# A minibinder for bacterial enoyl-CoA hydratase

Target, bacterial enoyl-CoA hydratase: MLSLDKPTIASVNGPAIGWGFELAQLCDIRVASEKAVLGDMHVKRGLVPDNGGHWLLPRLIGWAKACEIMFLGERMDAKEAERIGLVNKVVPDEELAQTTKEWATKIANNAPLAVQMSKKQMRLGLSSDYESNLEFSVFAQGTLFQTEDFREGVRSFTEKREPVFKGR

Starting binder: SKKEEEKISKSGIIIIEIDKNGDPWLLAPPNKKAAEKTAKELLEMLKQAFGNNPEKIKYFEKKLRKSIKEYFS

All structures and changes in binding were predicted by computation, and none was checked experimentally.

## The first strand and nearby loops

The first variant combined E17D, in the binder's first strand, with K20L in the following loop. E17 had rested against target S11 and N13, while K20 touched N13 and formed a salt bridge with target D93. The predicted effect was strongly negative, so the starting design remained the parent, the base for further mutations. No reliable complex emerged, but losing the charge pair may have contributed.

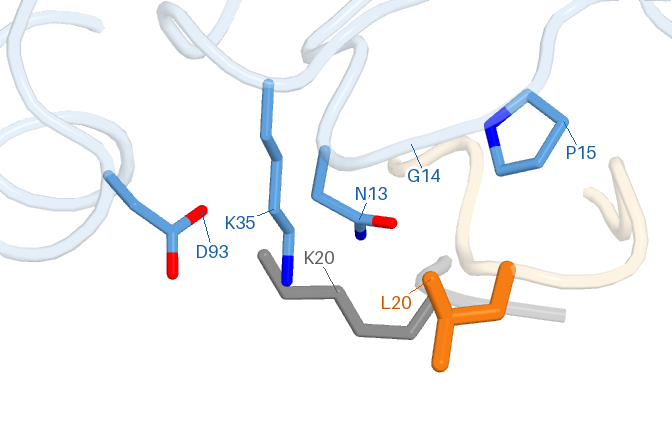
K20L near target N13 and D93, with the old side chain gray, the new one orange and target residues blue. Dashes in these pictures mark polar contacts in a single prediction; the text counts only contacts that most of the models share.

Next came I18H and K56Y. Binder I18 had made backbone hydrogen bonds to the target and packed against its A16, G20 and A24; K56, in the third helix, met target W19, E22 and D50. The pair had a large negative predicted effect. Its placement was uncertain, though a polar ring in a nonpolar site and lost salt bridges are both plausible costs.

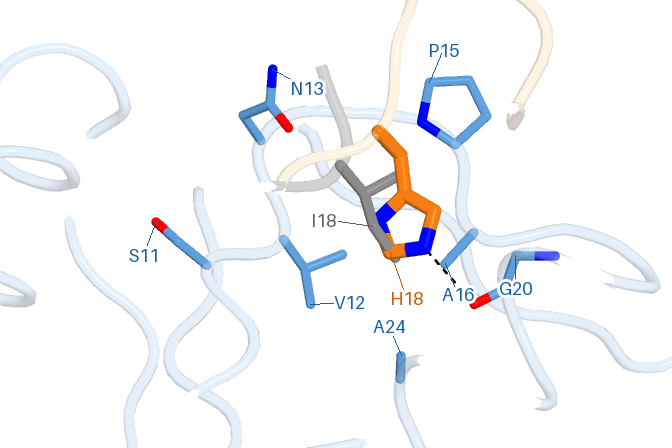
I18H among target A16, G20 and A24.

A28F enlarged a binder loop residue that only grazed target K101, while K33E altered a second-helix position without lasting contact. The predicted effect was positive, and this variant became the parent. F28 lay against K101, although binder I15 left target T100. The ring may usefully cover the lysine's hydrocarbon stem, but neither mutation was tested alone.

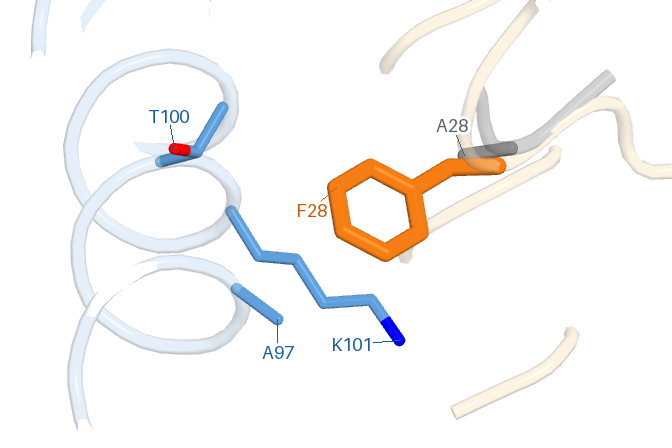
A28F beside target A97, T100 and K101.

I13V shortened a loop residue touching target A104, I107 and A108, and I18L reshaped one then touching target A16 and L23. With a neutral predicted effect, the parent stayed. V13 kept its partners, and L18 retained its backbone bonds while trading L23 for target G20. Both sites apparently tolerate similar aliphatic side chains.

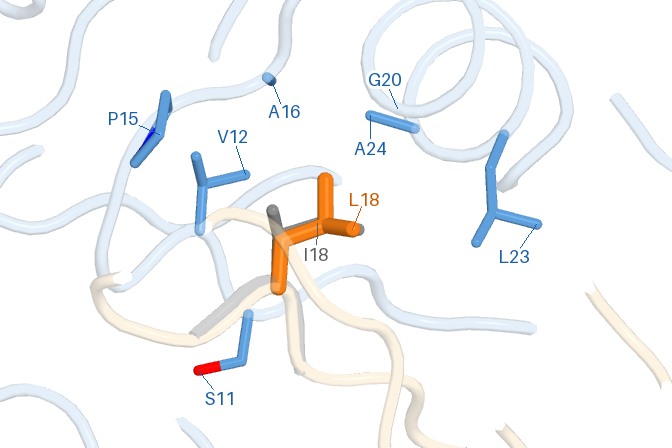
I18L near target A16, G20 and L23.

## The helices flanking the strand

Another variant joined L42H, K56W, Y59K and F60P. Binder L42 had brushed target M1. The other three surrounded target W19, with K56 also bridging to E22 and D50, and F60 reaching L23. The predicted effect was sharply negative. H42 met target L23, W56 moved to target L47, and of these residues only P60 touched W19. Lost salt bridges, reduced aromatic packing and a proline within a helix could each be responsible.

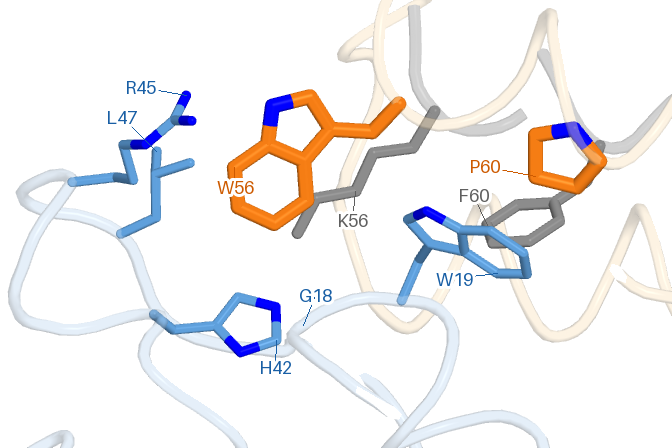
K56W and F60P near target W19 and L47, with the old binder superimposed on the new pose.

E5H, K7I, N52I and F60A came together. In the binder's first helix, E5 had paired with target K101, and K7 with A108 and N109. N52 had no stable partner, and F60 covered target W19 and L23. A large negative effect was predicted. H5 made a hydrogen bond in place of the salt bridge, I7 lost N109, and A60 lost L23, suggesting that both polar pairing and packing suffered.

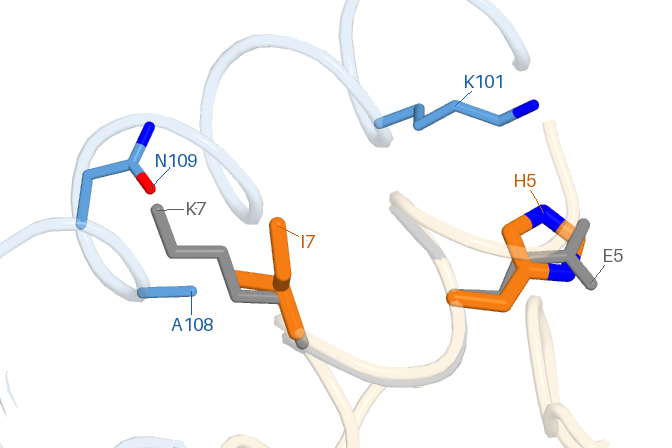
K7I and E5H beside target K101, A108 and N109.

I13V was then combined with F28A, K32A and T38V. Binder I13 had faced target A104, I107 and A108, and F28 had covered K101; the other two lacked persistent contacts. Here the predicted effect was negative. V13 added target P7, whereas A28 lost K101. Since valine had been tolerated earlier, removal of the ring is the likeliest cause, though it was not isolated.

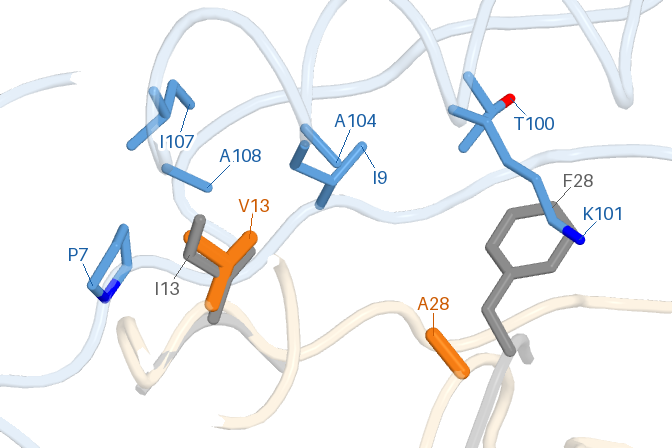
I13V and F28A with target P7, K101, A104 and A108.

I8L changed a first-helix residue resting on target A104, and A49G a second-helix residue skimming target L26, D50 and N51. Their predicted effect was strongly negative. L8 still met A104 and G49 remained marginal, but binder S11 lost its hydrogen bond to the backbone of target A108. The contacts explain little; glycine may have destabilized the helix.

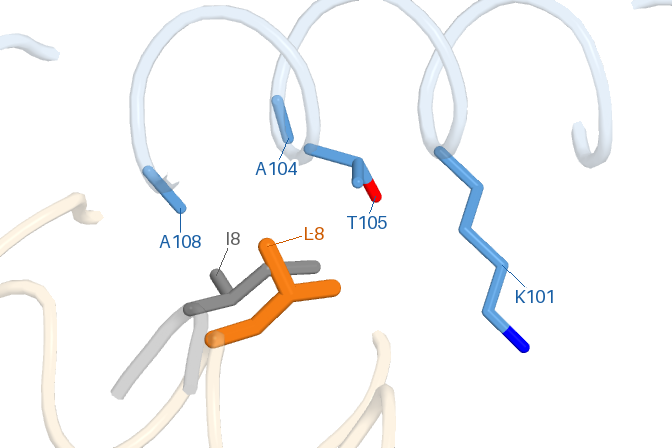
I8L near target A104 and A108.

The following variant carried I8L, S9Y, I13V and I18L. Binder I8 and I13 had shared the target helix around A104, I18 lay against target A16 and L23, and S9 had no regular partner. The predicted effect was positive, and all four passed into the new parent. L8 kept A104, V13 added target P7, and L18 met A16 and G20. Binder E4 took over the K101 salt bridge from E5. Y9 made no lasting contact, leaving the source of the gain unclear.

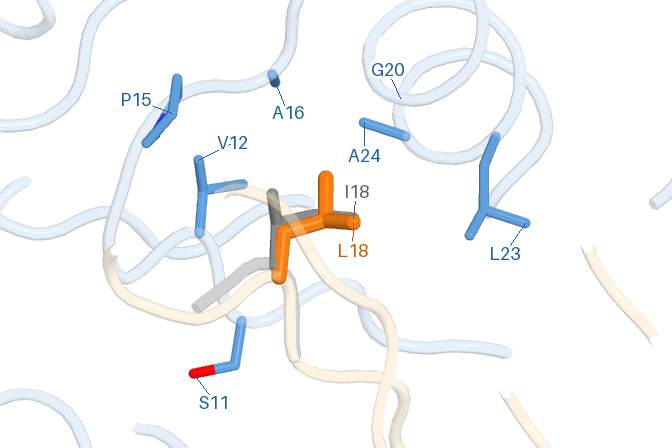
I18L with target A16, G20, L23 and A24.

## The first helix and the end of the strand

E4W and D19Y replaced two binder acids, the first paired with target K101 and the second lightly touching target N13, G14 and P15. The predicted effect was negative and large. W4 leaned on K101 and hydrogen-bonded to target T105, Y19 only grazed N13, and binder L18 lost its backbone bond to N13. The new contacts probably could not repay the lost salt bridge and disturbed strand pairing.

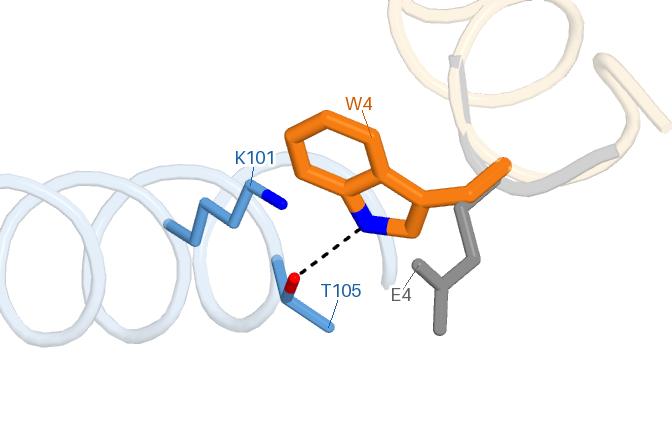
E4W beside target K101 and T105.

E4H altered the same partner of K101, together with L18V at a residue whose backbone bonded to target S11, N13 and G14. A negative effect was predicted. H4 touched K101 and bonded to T105, and binder E5 resumed the salt bridge. V18 kept its packing but lost the G14 bond, so looser strand pairing may have contributed.

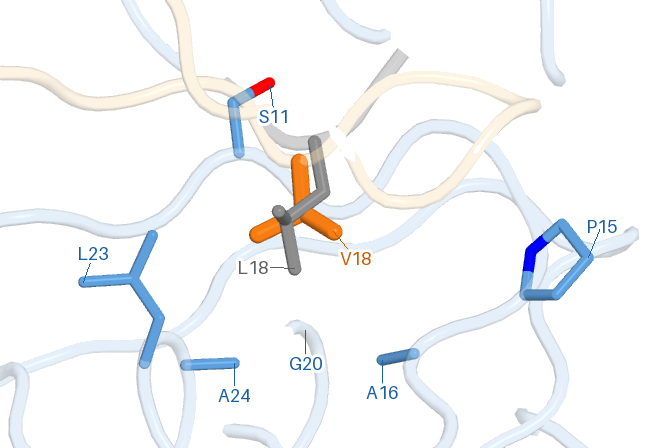
L18V near target S11, A16 and G20.

L8I, V13I and L18I restored isoleucines facing the target surfaces around A104 and A16, while L27V shortened a second-strand residue scarcely reaching target S11. The predicted effect was neutral, and the parent was retained. The isoleucines packed much as their predecessors had, and V27 had no stable contact. This hints that Y9 contributed to the earlier gain, although no contact shows how.

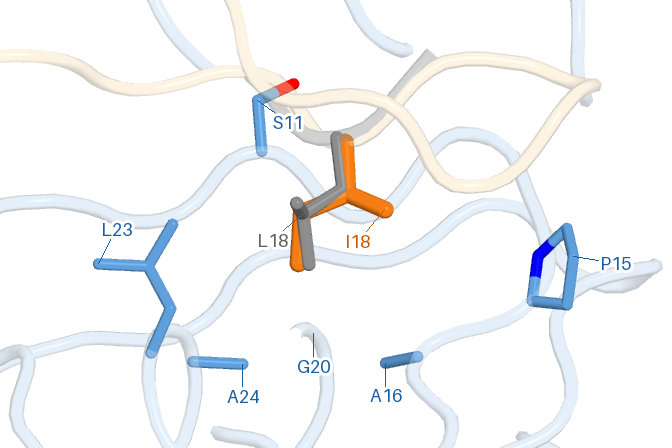
L18I among target A16, G20 and A24.

## Polar residues around the interface

N21I and N53L made two binder loop residues hydrophobic. N21 had brushed target P15, and N53 had hydrogen-bonded to target D50. The predicted effect was strongly negative, with no dependable pose. Leucine's side chain cannot supply that bond, and both loops may have relied on asparagine's ease in forming turns.

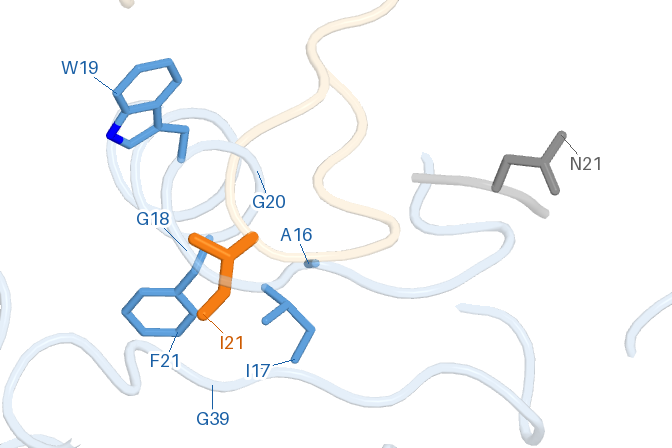
N21I near target A16, W19 and G20, with the variant superimposed on the parent's pose.

L8I and S11A changed first-helix residues lying against target A104 and A108, respectively. The predicted effect was essentially nil, so the parent stood. Both contacts persisted, and binder E5 regained its bridge to target K101. The serine hydroxyl appeared dispensable in this setting.

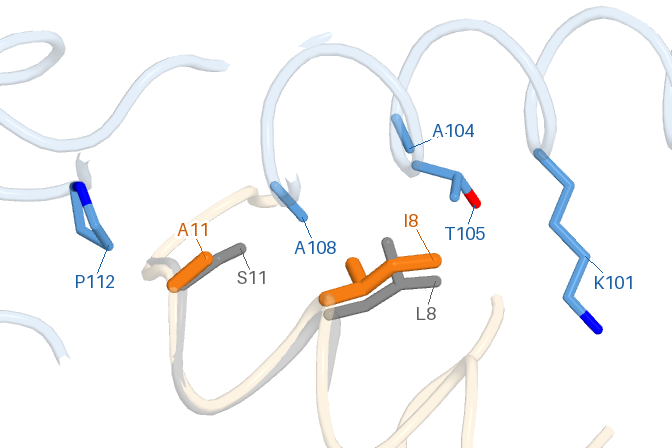
L8I and S11A beside target A104 and A108.

S11I was paired with E17S. Binder S11 had sat against target A108, while E17 touched target S11 and hydrogen-bonded to N13. Together they had a large negative predicted effect. I11 instead met target P112, with a backbone hydrogen bond to Q116, and S17 hardly reached its former partners. Binder L18 and K20 lost hydrogen bonds to target G14 and N13, respectively. Extra bulk may have displaced the helix while the shorter serine loosened the strand.

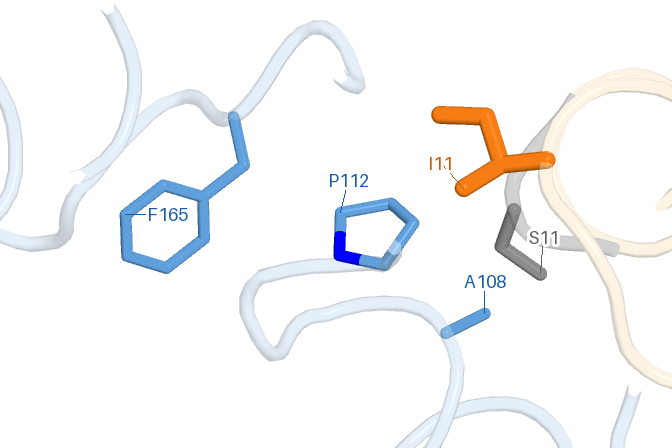
S11I near target A108, P112 and F165.

## The interface as a whole

The best design carried I8L, S9Y, I13V, I18L, A28F and K33E. Relative to the start, their predicted effect was strongly positive, and the interface was modelled with confidence.

Final binder: SKKEEEKLYKSGVIIIELDKNGDPWLLFPPNKEAAEKTAKELLEMLKQAFGNNPEKIKYFEKKLRKSIKEYFS

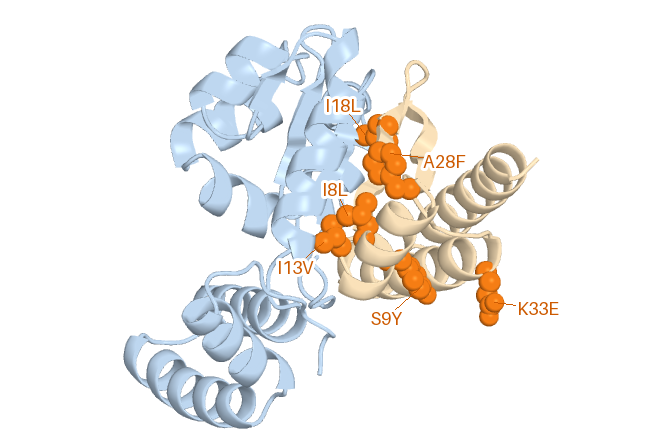
The final complex, with the target pale blue, the binder pale orange and side chains differing from the start as orange spheres.

The predictions favor a binder strand whose positions 14, 16 and 18 pair with the target backbone from P7 to G14. Leucine or isoleucine suits binder position 18. Against the target helix bearing A104 and A108, they favor aliphatic side chains at binder positions 8 and 13 and a small one at 11. Aromatic rings suit position 28, against target K101, and positions 59 and 60, against target W19.

Around this packing, the favored designs keep complementary polar partners: binder E4 or E5 for target K101, E17 and K20 for target N13, K20 for target D93, and K56 for target E22 and D50. Because mutations came in groups, individual warnings remain inferences. The predictions argue against removing those partners, placing histidine at binder position 18 or bulk at 11, putting glycine or proline into the contacting helices, and making the loop asparagines hydrophobic.